Q: What is the target?

A: It is peroxisomal protein 2 from Schizosaccharomyces pombe. The site is largely helical and rich in arginine and lysine.

Q: The target sequence is: MTHNTMLQRFNGLLEPTHLYIVSVVAYSACNRPDKISGIAKEAMEHVGPSIYPKLREALVKSSPLVGFPRTINSLREMTTNIPPPFPDEFARAADADIDTGKRGKIYFEKTYGKVTQRVLRSMQSSSLDLANIALDYAYGKVLSFNEVVSPLETSLMIIAALVPQDVNPQLRGHLKGALNHGATKEQVMSARNIALEISKECGIQFKGDIETL

The starting binder, an antibody Fv, is: VH: EVQLVQSGAEVKKPGSSVKVSCKASGGTFSSYAISWVRQAPGQGLEWMGVIIPIFGTANYAQKFQGRVTITADESTSTAYMELSSLRSEDTAVYYCARDLWFGEDAFDIWGQGTLVTVSS VL: NFMLTQPHSVSESPGKTVTISCTRSSGSIADNYVQWYQQRPGSAPTTVIYEDNQRPSGVPDRFSGSIDSSSNSASLTISGLKTEDEADYYCQSYDSSNEEWVFGGGTKLTVL

Backbone model:
């Protein structure tokens, strides 16, 4: 069955802003940057030009999960095919004046709640350096900056980035973590299901069932 | 539907070793951890250790350090618990349990149990 | 290491309410989630409460869990007791300092 728009295809599963964030990040994670400009155009028509900087930030925020090469290509498709409606700015310019490491730690602790120490020790058992990079860089500089894309929207974006990668242990933590950041069970499951459908369309092969709440 | 199916009952002599298997069916093995829990006759549950297959690491209760080895074979979706230097006090039912480990606290699926009897 | 202490046994009539306590010996009960397992005679344990107060799918809402920081304890409450609720019940929590799962000693529930 074919649908012309993301809104038609996923009718009623998420509010439009969340749907577009999940969609662009899922296609980016699937290495389908060619899909992004069409979605961004639809988003601007339906929501208005103010969604453009949110989609750009969602893609930027996805970079620790998706990787820089796919993120670069996805951002380039959006910017070369759609004139930005506003001048680009350094969104994180004010971060120079704050302790982003502390902000990241607080965000990490809210994501994992009472299991925070066990998750941290599991990463450290593989590499102390990677655990520090995840806290300082991924959480500190990237995910915990929430002035453009909120903690709830960030959690839905994370789900969209992880589903195509077939990484159930990490996905399970972030499905639960999205609830801790204020998402409803329905929003979490919709984001997961949309990303799964996009992954199937893109030919992603899964080893088994993708986690649910 | 995921199930954990354990190997059959064993009778062992003091000083020997036992190796109990736990096979996951109906789901992927590497997405979660496997904990081992034993229960002596008429007694409570006692956690022995865990294997976390994605990291390839095992963690053991201090009481069993040096006597227990927990391993996993992802290709067969099977975990193993080996307890050495067996004593009569090791007579128990040994359970494996799916340990969600990441982001959630639950042993949500348990194997049927394996009786190990240690007697002369 | 901390211990989780449960009463050895409790009994109550069908239709009544029972509460099983689980007291943590050191550190705060609120620092780590508490799970509750039911074990019927001759069977493996099953989860009835996880993460303090969450019920798995298929567990009736007459099972509930709670945390009391003032007594440093967790509680399993079973309302509307049925004869099939007769079982052993174990609390469990994680010891982050020693990286071990800890079970309570167990409580035999008799439904008379």

How do they meet?

A: All structures and binding effects here are computed from modelled interfaces, not measured. H: and L: mark the binder's heavy and light chains, each numbered sequentially, and unprefixed residues are the target's. CDR-H3 lies against R118, S122 and P169, while light-chain carboxylates pair with K114, R121 and K176.

Q: The backbone of L:S96 hydrogen-bonds to R121, and L:E99 forms a salt bridge with it. Would you expect L:S96Y+L:E99H to destabilise the complex?

A: Yes, it is likely far less stable than the start. No reliable pose emerges, so contacts cannot explain the loss.

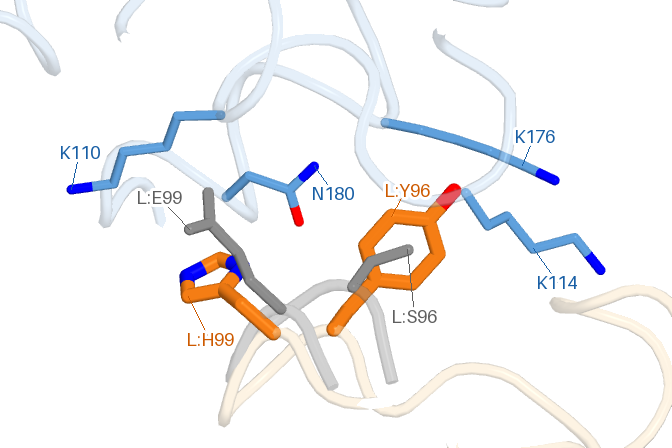
L:S96Y+L:E99H, with the old binder laid onto the new pose, old side chains gray, new ones orange, and target K110, K114, K176 and N180 blue. Here and below, any dashes link polar atoms that lie close in one sampled model; the description keeps to bonds found in a majority of the models.

Q: H:I54 rests on P169, H:W101 contacts R118 and S122, and H:D105 pairs with R118. After H:I54L+H:W101Y+H:D105L, does the binder attach better?

A: No, it is predicted to attach far less well, with no dependable pose. Losing the charge partner of R118 may contribute. The starting design remains the current lead.

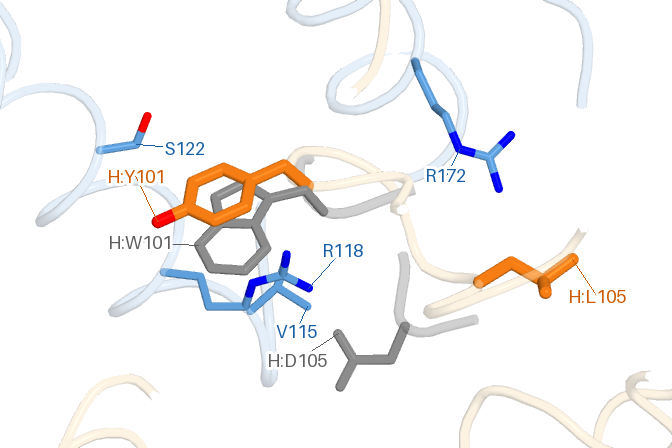
H:W101Y and H:D105L with V115, R118, S122 and R172.

Q: H:A106 and H:I109 in CDR-H3 make no steady target contact, while L:E99 pairs with R121. Does H:A106Y+H:I109Y+L:E99H bind more tightly?

A: Yes, predicted binding is tighter, and this becomes the current lead. L:H99 hydrogen-bonds to R121, and H:D99 gains a salt bridge to R118, though CDR-H3 loses some backbone hydrogen bonds. Neither tyrosine steadily touches the target. They may reshape the loop, but no single mutation can take the credit.

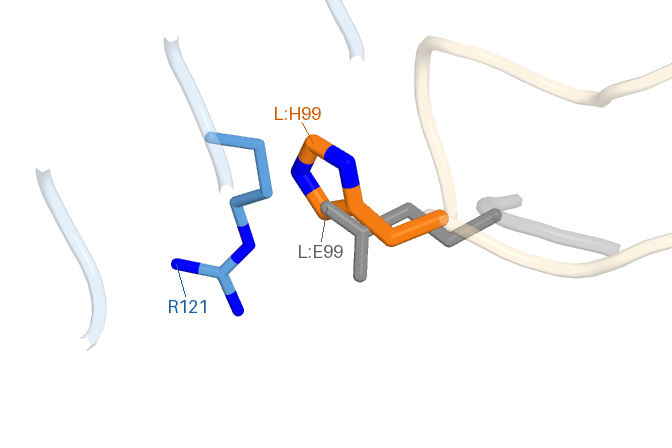
L:E99H with R121.

Q: L:D31 grazes K114, and L:Y94 lies against R118. Does L:D31Y+L:Y94E reduce binding?

A: Yes, it reduces predicted binding. L:Y31 only brushes K114 and Q117, and L:E94 hardly reaches R118. An aromatic surface may suit this side of the arginine better than another charge.

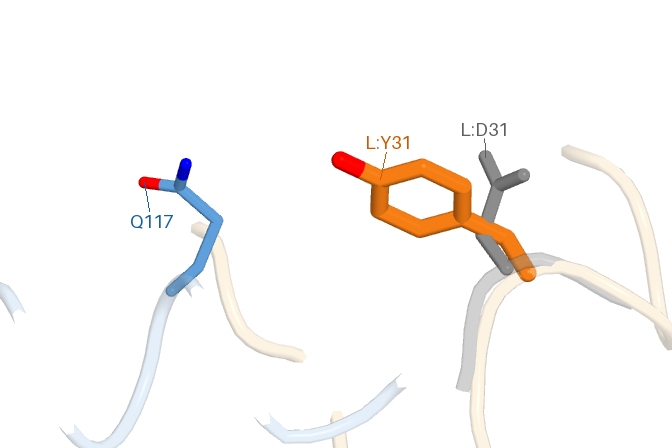
L:D31Y with Q117.

Q: H:D99 and L:Y94 both engage R118, by charge and by packing respectively. Would you expect H:D99W+L:Y94W to destabilise the complex?

A: Yes, it is likely greatly destabilised, and no trustworthy pose appears. A salt-bridge partner is gone, and two bulky indoles may crowd the arginine.

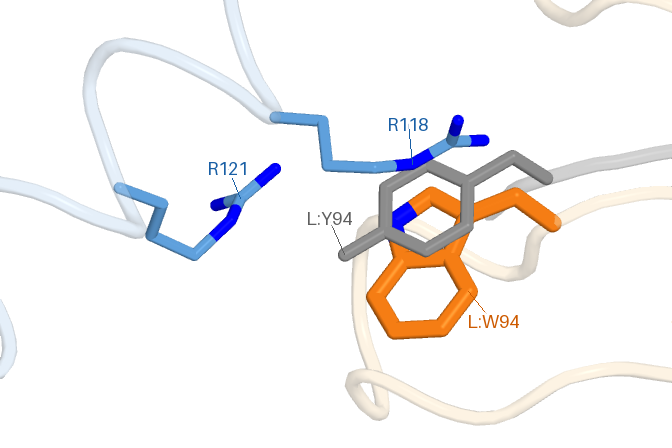
L:Y94W with R118 and R121.

Q: H:S31 in CDR-H1 hydrogen-bonds to N168 and, through backbone, to R172. H:T57 in CDR-H2 skims S125. After H:S31D+H:T57A, does the binder attach better?

A: Yes, slightly better in the prediction, making this the current lead. H:D31 keeps both bonds and adds packing against N168 and P169, while H:A57 has no steady contact. Aspartate may fill the space better, though its effect is not isolated.

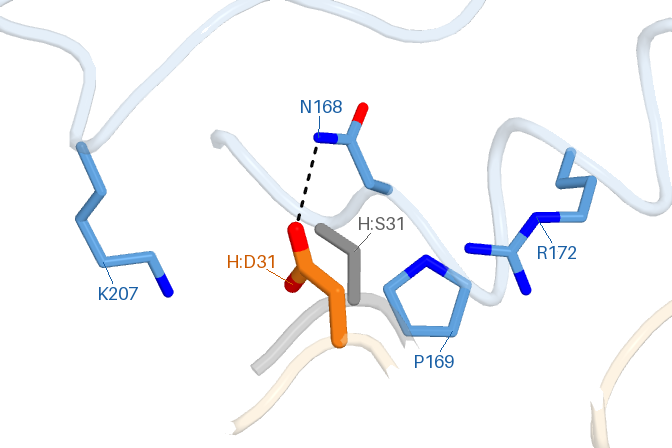
H:S31D with N168, P169, R172 and K207.

Q: H:T28 rests on K207, H:A57 has no steady partner, and L:H99 hydrogen-bonds to R121. Does H:T28R+H:A57T+L:H99Y bind more tightly than the current lead?

A: No, predicted binding is essentially unchanged, and the lead stays. H:R28 adds a salt bridge to D166, H:T57 grazes S125, and L:Y99 lies against R121 without the hydrogen bond. Gains and losses may cancel.

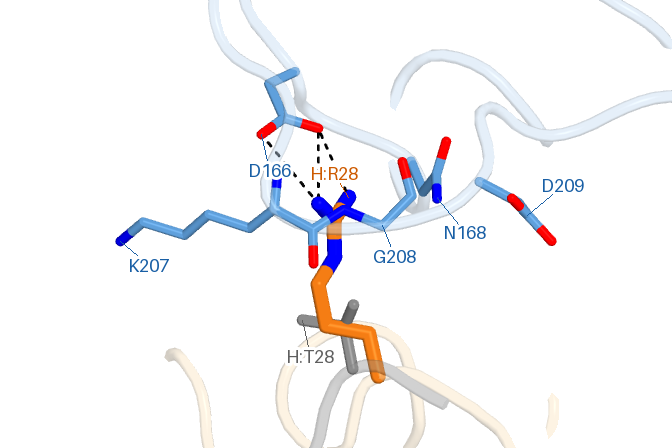
H:T28R with D166, N168 and K207.

Q: H:G103 lightly touches V115, V119 and G173, and L:W101 presses against R118. Does H:G103Q+L:W101D reduce binding?

A: No, predicted binding holds, without displacing the lead. H:Q103 reaches R172, while L:D101 scarcely meets R118. H:W101 now leans on R118, which may compensate.

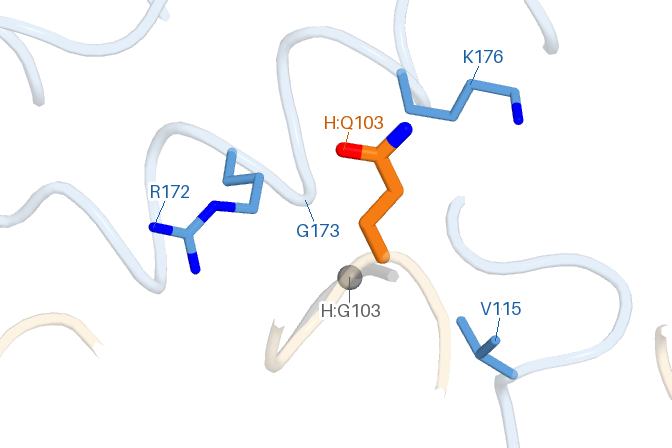
H:G103Q with V115, R172, G173 and K176.

Q: H:A57 lacks a steady contact, and H:L100 only brushes R118 and R172. Would you expect H:A57T+H:L100Y to destabilise the complex?

A: Yes, it is likely destabilised. H:T57 skims S125, and H:Y100 settles against R172 while H:Y32 loses its contact there. The new ring may be displacing a useful neighbour.

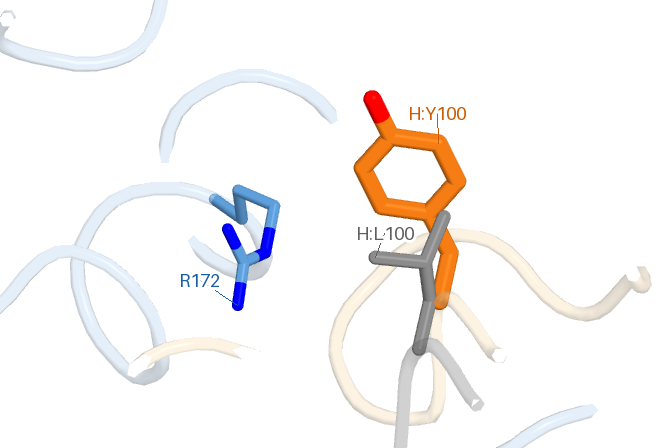
H:L100Y with R172.

Q: H:E104 in CDR-H3 lies against R172, and H:A57 is still unengaged. After H:A57T+H:E104Y, does the binder attach better?

A: Yes, it is predicted to attach better and becomes the current lead. H:Y104 spans R172 and K176, H:G103 gains a backbone hydrogen bond to K176, and the restored H:T57 hydrogen-bonds to S125. The ring plausibly suits the long carbon stems of these basic residues, though both mutations may contribute.

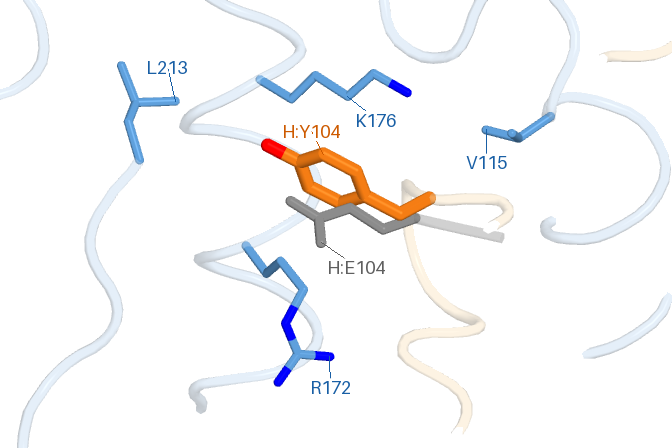
H:E104Y with V115, R172, K176 and L213.

Q: H:I54 now only grazes P169 and Q170, as L:N32 does K114. Does H:I54N+L:N32Q bind more tightly?

A: No, modelled binding is essentially unchanged, so the lead stays. H:N54 brushes K207, and L:Q32 brushes K114 and Q117. Both positions seem peripheral.

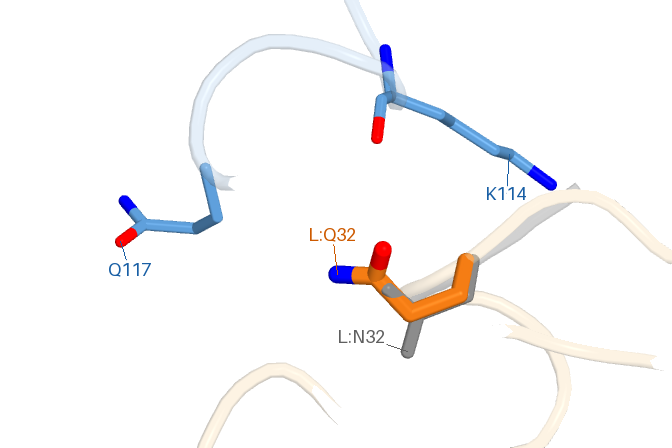
L:N32Q with K114 and Q117.

Q: H:T57 bonds to S125, H:W101 covers S122 and P169, and H:F102 nestles among Y112, V119, P169 and Q170. Does H:T57A+H:W101Y+H:F102W reduce binding?

A: No, predicted binding holds, though the mutant is not carried forward. H:Y101 keeps the same partners, and H:W102 adds S122, M123 and a hydrogen bond to Y112. That may offset the S125 bond that alanine cannot make.

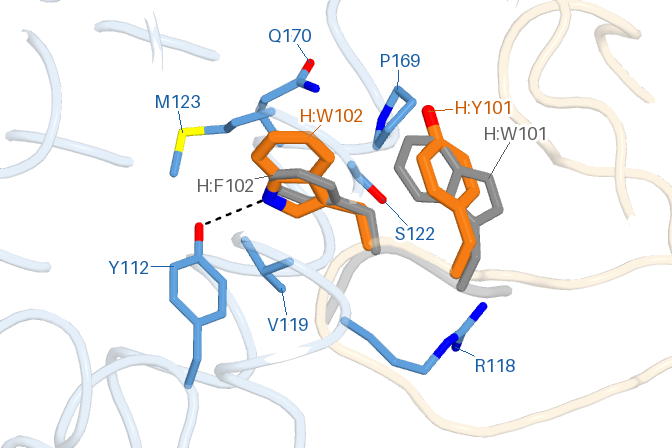
H:F102W and H:W101Y with Y112, V119, S122, M123 and P169.

Q: H:T28 now just skims K207 and G208, and H:A33 has no steady contact. Would you expect H:T28R+H:A33T to destabilise the complex?

A: Yes, it is likely destabilised. H:R28 pairs with D166 and rests on K207, while H:T33 grazes R118. These contacts do not explain the decline.

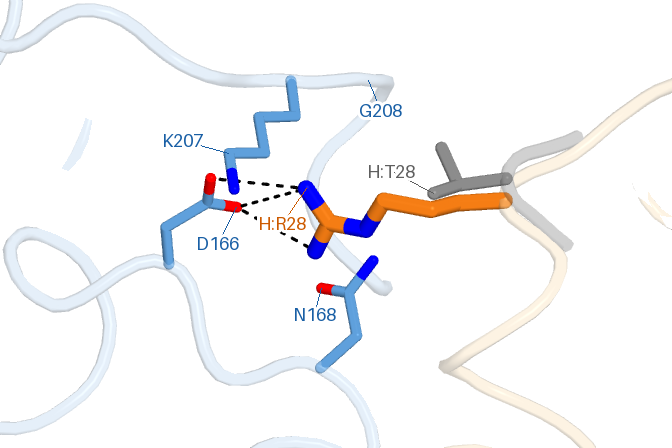
H:T28R with D166, N168, K207 and G208.

Q: From that same light contact with K207 and G208, does H:T28K alone make the binder attach better?

A: No, it is predicted to attach slightly less well. Lysine pairs with D166 and lies against K207, but H:L100 loses a backbone hydrogen bond to R172. A salt bridge at the rim may be worth too little to repay changes elsewhere.

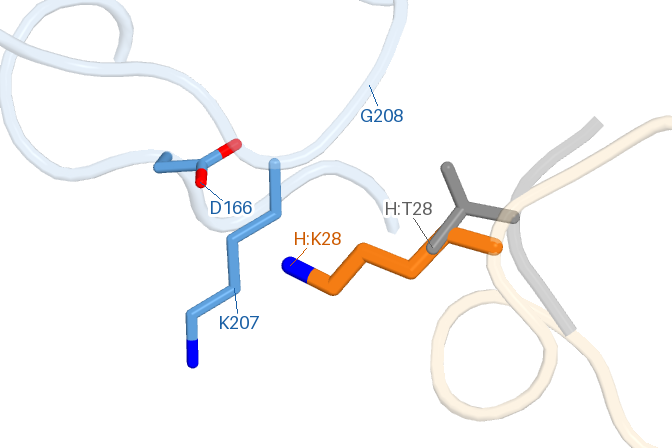
H:T28K with D166, K207 and G208.

Q: Which design is best overall?

A: It carries H:S31D+H:E104Y+H:A106Y+H:I109Y+L:E99H and is predicted to bind far better than the start, with a confidently modelled interface. Its sequence is: VH: EVQLVQSGAEVKKPGSSVKVSCKASGGTFSDYAISWVRQAPGQGLEWMGVIIPIFGTANYAQKFQGRVTITADESTSTAYMELSSLRSEDTAVYYCARDLWFGYDYFDYWGQGTLVTVSS VL: NFMLTQPHSVSESPGKTVTISCTRSSGSIADNYVQWYQQRPGSAPTTVIYEDNQRPSGVPDRFSGSIDSSSNSASLTISGLKTEDEADYYCQSYDSSNHEWVFGGGTKLTVL

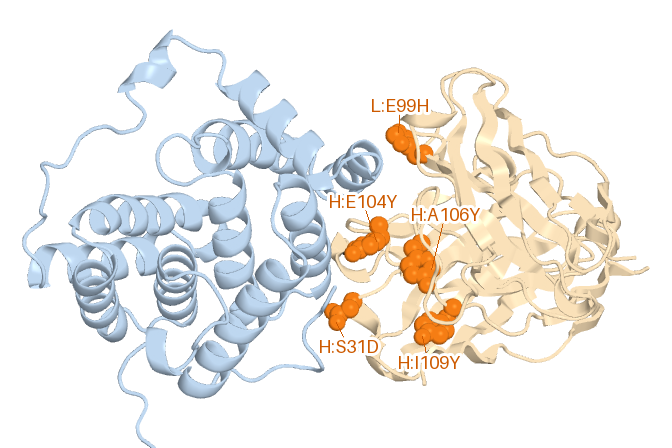
The whole final complex, with the target pale blue, the binder pale orange, and side chains that differ from the start as orange spheres.

Q: What does this target want from a binder?

A: The predictions favor meeting its basic residues with both carboxylates and rings. H:D99 and H:D105 pair with R118 while L:Y94 flanks it, L:D52 pairs with K114, and L:E51 with K176. Rings at H:Y104 and L:H99 lie along R172, K176 and R121.

They also favor aromatics at H:101 and H:102 over the patch around P169, with some freedom in ring type, and small hydrogen-bonding residues at H:31 and H:57 for N168 and S125. H:Y106 and H:Y109 may help indirectly.

Combinations that remove the aspartates beside R118, replace L:Y94, or put tyrosine at L:96 or H:100 fare worse and are best avoided. A positive charge at H:28 makes a salt bridge but brings no predicted gain.